Side-chain replacements in a minibinder against a bacterial copper chaperone

The starting design is a 68-residue minibinder with three helices, modelled against a bacterial copper chaperone or one domain of it.

Target sequence: MKKTLVLMAMVLLAMPALAADHPLKTPSGWFDMSNCVFCKNLIADPELLHHAQWETLPTATGMVLVMEVEPEWAAAMAKANAAMEATGAKLHSGEMKMADAKMCGFCTAYGELMMGGVTFETIKGDVADLTLASSSDPKMVEKMHMIAKRNTDEMAIMMGASAADPHAGHKH

Starting binder sequence: EKELSDSELAEIALDKFIKNLSKKSGMSIEEARKIVKKKIKKMDVDPKNYEEVRIFAFVFFYYFFIKN

Structure prediction before any mutation:
């Protein structure tokens, strides 16, 4: 169903691209595939994350979230998205208790955007899936710009690279 | 400097969520408050726990605006 893509796109943008042997979380917990109740569904198949890539970019009204998955891995991604939706359904029905649920920093920030009234639109393309997040409130736009930068910086940390940190190439 | 407790953050977050729900849906703030309060009880959310409130907002938005 097309509406499943909104939840999928929100969670998929938390994932590191093709990081074979890297940890499944950043030190800050901004990304956390081990403990996030939604994102952990993406590591049920331990090879899936090696075949998908994500990018988060600022726009004039908010941000755009981009996900690509290799065509041979599209079915595995769809299965992971269905599992995320099933997790959401269990929380919604009360079958899973909120006290037993945890979200990574990125998913938490996404919930804060929803509390702020941000509008989300998901577009499935042949090359990539896009989620457009937008608001007429300048404070929410600024928050989305900070999230886009945070996603970029945290992704670089998870991949073992630093986008802006001159110290990243050392310190063993 | 004044720092907000987990309970204070949760209360502020829920109030903001109710106001934005009212705006997006066109219902009154009092109607939005009743719906959110009912859902908090049904989903067994601790409204004084900031982490649970943020998860609640994520799930509620999906099912109120997307799934319906």
């Amino acid at each position: 169903m097309k509406k499943t893509l909104v939840l999928m796109a929100m969670v998929l943008l938390a994932m590191p691209a093709l990081a074979a042997d890297h940890p499944l979380k950043t030190p800050s917990g901004w990304f956390d595939m081990s403990n996030c109740v939604f994102c952990k569904n993406l590591i049920a198949d331990p090879e899936l994350l090696h075949h998908a890539q994500w990018e988060t970019l600022p726009t004039a009204t908010g941000m755009v979230l981009v996900m690509e998955v290799e065509p041979e891995w599209a079915a595995a991604m769809a299965k992971a998205n269905a599992a995320m939706e099933a997790t959401g359904a269990k929380l919604h029905s009360g079958e899973m208790k909120m006290a037993d649920a945890k979200m990574c920093g990125f998913c938490t920030a996404y919930g804060e955007l929803m509390m702020g009234g941000v509008t989300f639109e998901t577009i499935k393309g042949d090359v990539a899936d896009l989620t457009l997040a937008s608001s007429s409130d300048p404070k929410m736009v600024e928050k989305m710009h900070m999230i886009a930068k945070r996603n970029t910086d945290e992704m670089a940390i998870m991949m073992g690279a630093s986008a802006a940190d001159p110290h990243a190439g050392h310190k063993h | 400097e004044k720092e907000l407790s987990d309970s204070e953050l949760a209360e502020i977050a829920l109030d903001k969520f109710i106001k934005n729900l009212s705006k997006k849906s066109g219902m009154s703030i009092e109607e939005a408050r009743k719906i959110v309060k009912k859902k908090i009880k049904k989903m067994d959310v601790d409204p004084k726990n900031y982490e649970e409130v943020r998860i609640f907002a994520f799930v509620f938005f999906y099912y109120f605006f997307i799934k319906n």

The binder sits mainly on its third helix, which lies across the target's Leu91, His92, Met98, Met103, Met114 and Met115 and makes polar contacts with its Glu85 and Glu112. The first helix rests beside the target's Met115 and Gly117, while the second helix and the following loop approach its His92, Lys97 and Met98. All structures and binding effects described here are computed predictions, not measurements. Each variant carries one replacement and is compared with the baseline, the best design up to that point.

(1) Lysine 16, in the binder's first helix, is changed to aspartate. The lysine only grazes the target's Met115, Gly116 and Met140. With this replacement, the binder is predicted to end up binding about as well as before. The aspartate keeps a faint contact with Met115, and the position seems too peripheral for its charge to matter. The baseline is unchanged.

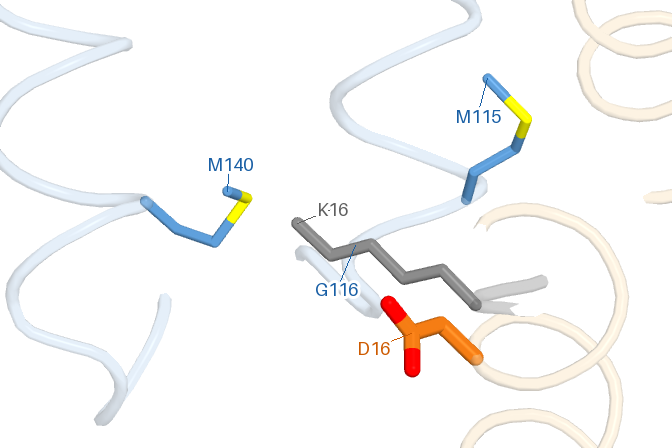
Lysine 16 to aspartate beside target Met115, Gly116 and Met140, with the old side chain gray, the new one orange and target residues blue. In every panel, a dashed line is a polar contact in that particular model; some don't hold up in repeat predictions, and the text doesn't count them.

(2) Lysine 24, further along that helix, becomes leucine. The lysine rests against the target's Gly117 and hydrogen-bonds to its backbone and to Thr119. The variant is expected to show binding on par with the baseline. Leucine still meets Gly117 but cannot form the hydrogen bonds, which suggests that they contribute little. Lysine stays.

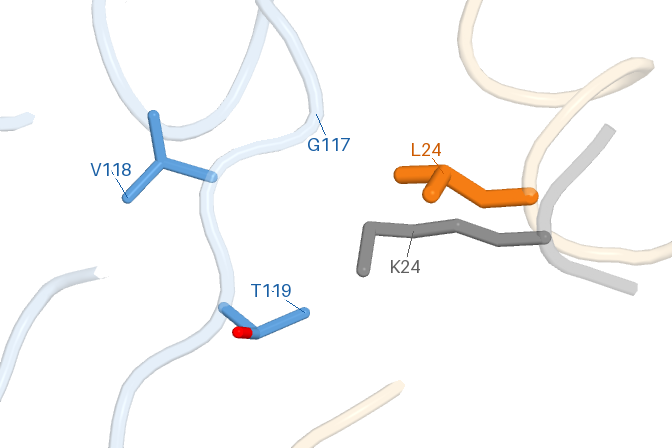
Lysine 24 to leucine, with target Gly117, Val118 and Thr119.

(3) Isoleucine 66, near the end of the third helix, becomes glutamate. The isoleucine just brushes the target's Lys3. Set against the baseline, this variant is modelled as an equivalent binder. The glutamate finds no lasting partner, and the salt bridge from binder Asp44 to target Lys97 disappears. Neither change appears costly, and the baseline stands.

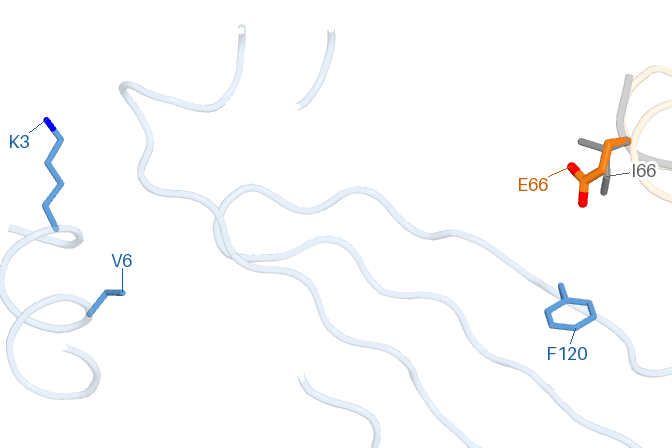
Isoleucine 66 to glutamate, with target Lys3, Val6 and Phe120.

(4) Glutamate 52, early in the third helix, lies against the target's Met98 and is changed to tryptophan. The binder ends up with far worse predicted binding. It can no longer be placed reliably on the target, so no new contacts can be described. The bulky ring or the loss of negative charge may be responsible. Glutamate is retained.

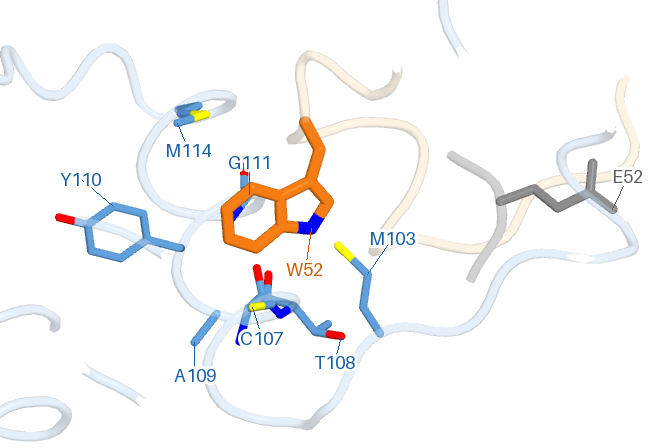
Glutamate 52 to tryptophan, with the variant laid onto the earlier design's pose near target Met103, Thr108, Tyr110 and Met114.

(5) Methionine 43, in the second helix, rests on the target's His92 and is changed to leucine. The variant is expected to show much stronger binding than the baseline. Leucine lightly touches target residues Leu91 through Gly94, along with Lys97 and Met98. Elsewhere, binder Phe56 gains contact with target Met98, binder Lys39 hydrogen-bonds to the backbone of target His92, and binder Asn20 settles against target Met115. The shorter, branched side chain may let its neighbours seat more closely. This variant becomes the baseline.

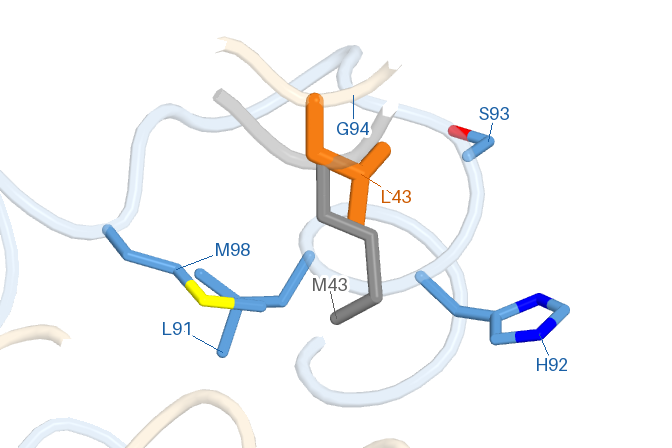
Methionine 43 to leucine, with target Leu91, His92, Ser93, Gly94 and Met98.

(6) Glutamate 52, which now touches the target's Met98 and Ala99, is changed to lysine. Set against the baseline, this is predicted to be a far weaker binder. As with tryptophan, no dependable bound arrangement emerges. Both replacements remove an acid beside a target loop carrying Lys97 and Lys102, so charge is a plausible common cause, although the glutamate shows no salt bridge. The baseline is kept.

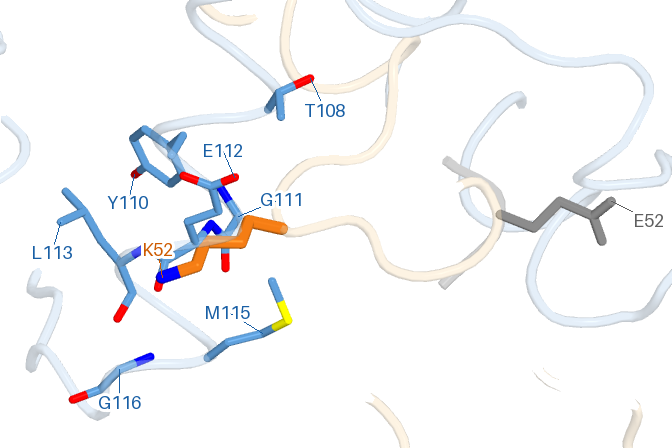
Glutamate 52 to lysine, with the variant laid onto the earlier design's pose near target Thr108, Gly111, Glu112 and Met115.

(7) Alanine 57, in the third helix, sits against the target's Met115 and is changed to histidine. In the prediction, the binder ends up binding far worse. Its position on the target becomes uncertain. A larger, polar ring probably fits poorly where a methyl group meets the nonpolar methionine. Alanine stays.

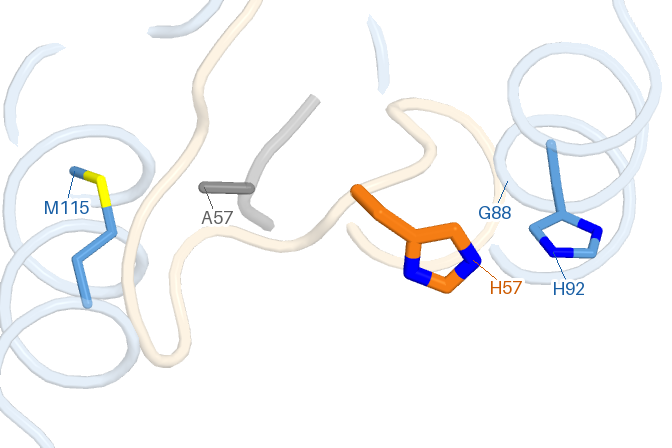
Alanine 57 to histidine, with the variant laid onto the earlier design's pose near target Gly88, His92 and Met115.

(8) Tyrosine 63, in the third helix, becomes leucine. The tyrosine covers the target's Gly88, Ala89 and His92 and hydrogen-bonds to the Ala89 backbone. The variant is expected to show much weaker binding than the baseline. Leucine reaches only His92, and binder Tyr62 and Lys67 lose their polar links to target Glu85. Glycine leaves a flat patch on a helix, which a ring can probably cover better than a branched chain. The replacement is dropped.

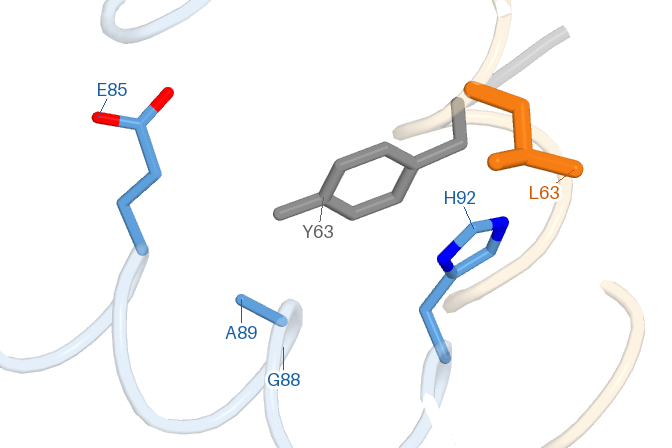
Tyrosine 63 to leucine, with target Glu85, Gly88, Ala89 and His92.

(9) Phenylalanine 61, in the third helix, leans on the target's Met114 and is changed to histidine. Set against the baseline, the variant is modelled as a stronger binder. Histidine touches both Met114 and Met115, while binder Asn20 gives up its packing against Met115. A smaller, more polar ring may fit better at the end of this target helix. The replacement is carried forward alongside Leu43.

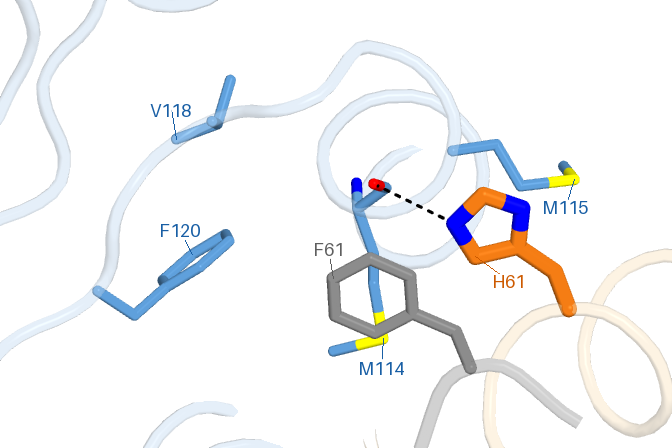
Phenylalanine 61 to histidine, with target Met114, Met115, Val118 and Phe120.

(10) Valine 45, in the loop before the third helix, contacts the target's Met98 and is changed to isoleucine. The binder is predicted to end up binding worse. Isoleucine still meets Met98, and binder Phe60 gains contact with target His92 and Met98. However, binder Phe17 leaves target Met115, and binder Lys39 loses its bond to the His92 backbone. The extra carbon may nudge the binder out of position. Valine stays.

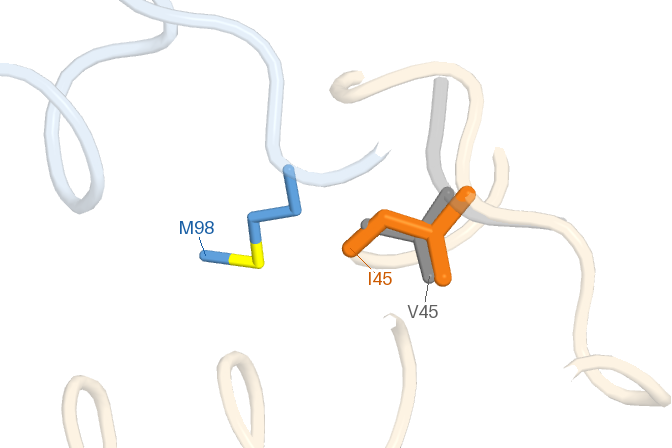
Valine 45 to isoleucine, with target Met98.

(11) Tyrosine 63, still covering the target's Gly88, Ala89 and His92, is changed to histidine. The variant is expected to show binding on par with the baseline. Histidine keeps Gly88 and His92 but loses Ala89, including the hydrogen bond. Taken with the leucine result, this suggests that a flat ring over Gly88 matters more than the tyrosine hydroxyl. The baseline keeps tyrosine.

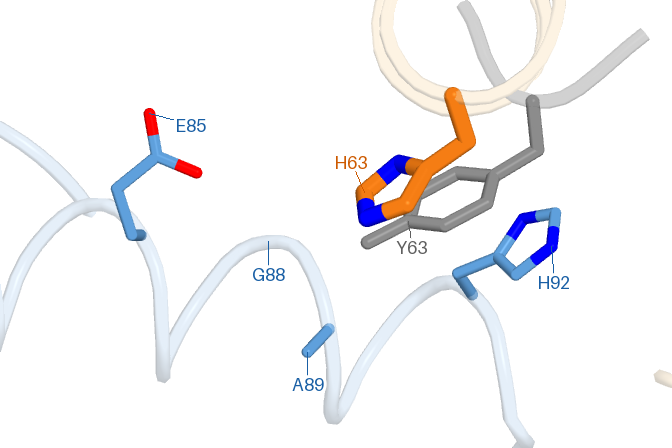
Tyrosine 63 to histidine, with target Glu85, Gly88, Ala89 and His92.

(12) Histidine 61, which spans the target's Met114 and Met115, becomes methionine. Set against the baseline, this is computed to be a far weaker binder. Methionine touches only Met114, and gains elsewhere, including a salt bridge from binder Asp44 to target Lys97, do not compensate. Since phenylalanine also ranks below histidine, hydrophobicity alone seems insufficient here. Histidine is retained.

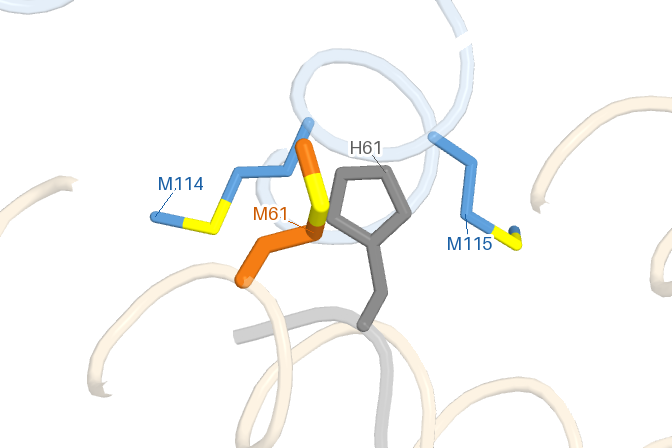
Histidine 61 to methionine, with target Met114 and Met115.

(13) Tyrosine 63 is changed to leucine again, now with His61 present. The tyrosine has the same contacts with target Gly88, Ala89 and His92. The binder ends up with far worse predicted binding. Leucine again touches only His92, while binder Phe17 and Glu52 lose target Met115 and Met98, respectively. These distant losses differ from the earlier ones, so the uncovered patch at Gly88 is the likelier shared cause. The baseline stands.

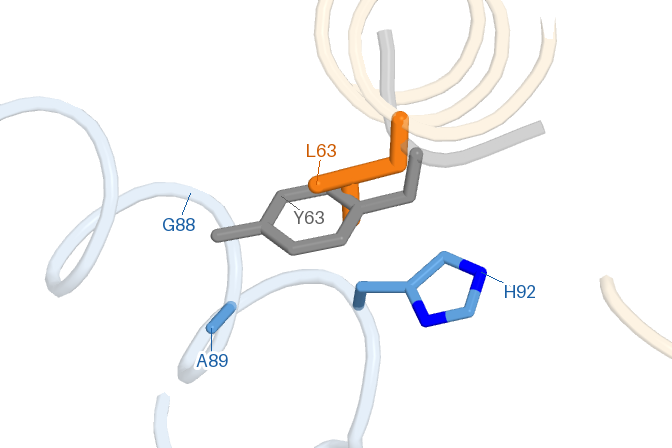
Tyrosine 63 to leucine, with the old binder laid onto the new pose near target Gly88, Ala89 and His92.

(14) Valine 59, in the middle of the third helix, nestles among the target's Leu91, His92 and Met98 and is changed to isoleucine. The variant is expected to show stronger binding than the baseline. Isoleucine has the same partners, although binder Tyr63 no longer packs against target Ala89. The extra carbon probably fills this largely nonpolar hollow more completely. Ile59 joins Leu43 and His61 in the baseline.

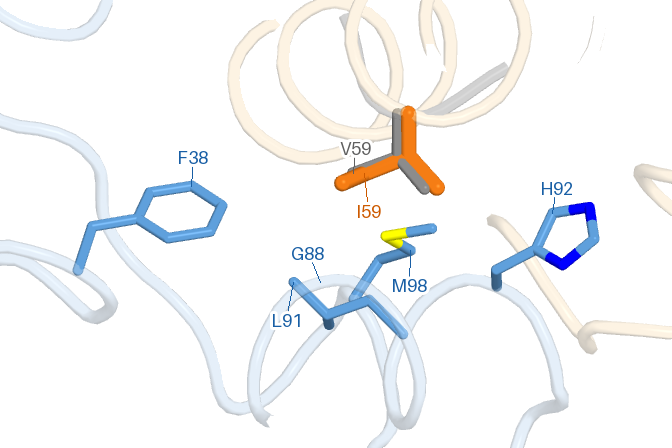
Valine 59 to isoleucine, with target Phe38, Gly88, Leu91, His92 and Met98.

(15) Leucine 43, which skims the target from Leu91 to Gly94 and at Lys97 and Met98, is returned to methionine. Set against the baseline, the variant is predicted to be a far weaker binder. Methionine again rests on His92, and binder Lys39 gains contacts there, but binder Phe56 and Ile59 both lose target Met98. This mirrors the fifth variant and supports the inference that leucine helps its neighbours reach Met98. Leucine stays.

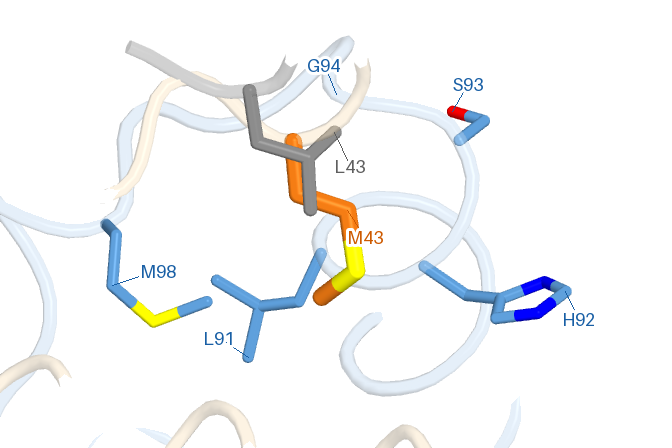
Leucine 43 to methionine, with target Leu91, His92, Ser93, Gly94 and Met98.

(16) Alanine 57, still against the target's Met115, is changed to phenylalanine. In the prediction, the binder ends up binding worse. The ring keeps Met115, and binder Arg54 forms a salt bridge with target Glu112. However, binder Glu51 loses target Lys102, and binder His61 loses a hydrogen bond that it makes to the target's Met114 backbone in the current baseline. Both rings tried here appear too large, with the nonpolar one better tolerated. Alanine is retained.

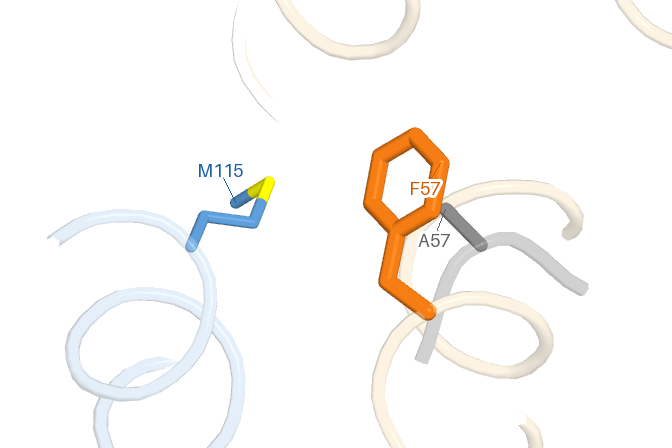
Alanine 57 to phenylalanine, with target Met115.

(17) Histidine 61 is changed to threonine. The histidine touches the target's Met114 and Met115 and hydrogen-bonds to the Met114 backbone. The variant is expected to show weaker binding than the baseline. Threonine keeps only the packing against Met114 and is probably too short to do more. Like phenylalanine and methionine, it misses Met115. The baseline is unchanged.

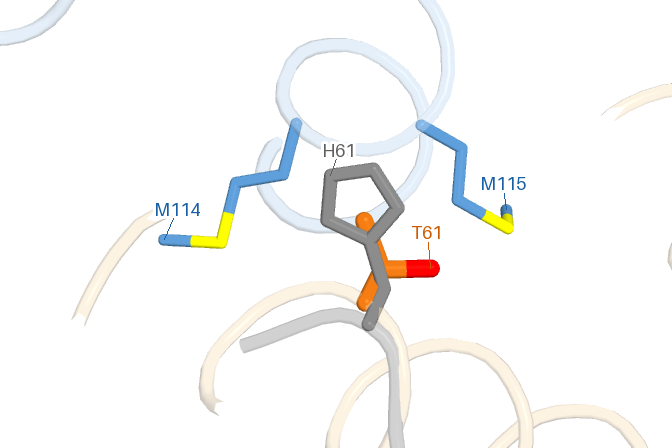
Histidine 61 to threonine, with target Met114 and Met115.

The best design overall is the fourteenth variant, which combines methionine 43 to leucine, valine 59 to isoleucine and phenylalanine 61 to histidine. Its interface is modelled with confidence, and it is predicted to bind far better than the starting design.

Final binder sequence: EKELSDSELAEIALDKFIKNLSKKSGMSIEEARKIVKKKIKKLDVDPKNYEEVRIFAFIFHYYFFIKN

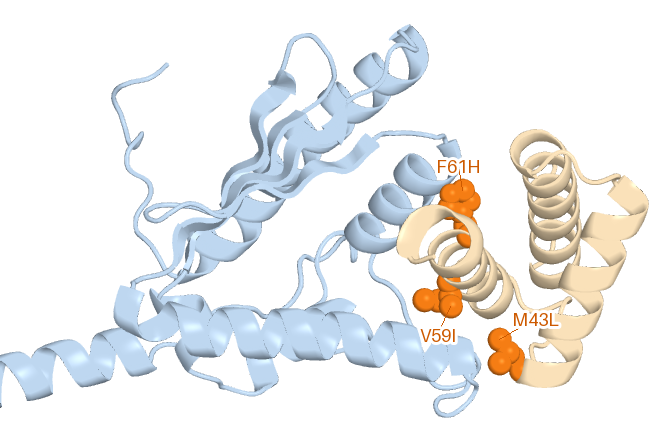
The whole final complex, with the target pale blue, the binder pale orange and the side chains that differ from the start shown as orange spheres.

Against this target, the predictions favor a binder whose third helix fits closely over a methionine-rich surface. Around the target's Leu91, His92 and Met98, they favor isoleucine at binder position 59, valine at 45 and leucine at 43, with glutamate kept at 52. At the target's Met114 and Met115, they favor a small side chain at 57 and histidine at 61, which can both pack and hydrogen-bond. Over the target's Gly88, position 63 does best with a flat ring, either tyrosine or histidine. Binder Ile55 and Phe58 add nonpolar contacts, and Tyr62 and Lys67 engage target Glu85, but none of these is tested by replacement. Binder positions 16, 24 and 66 tolerate the changes tried. The choices to avoid, on these predictions, are methionine at 43, isoleucine at 45, tryptophan or lysine at 52, a ring at 57, methionine or threonine at 61, and leucine at 63.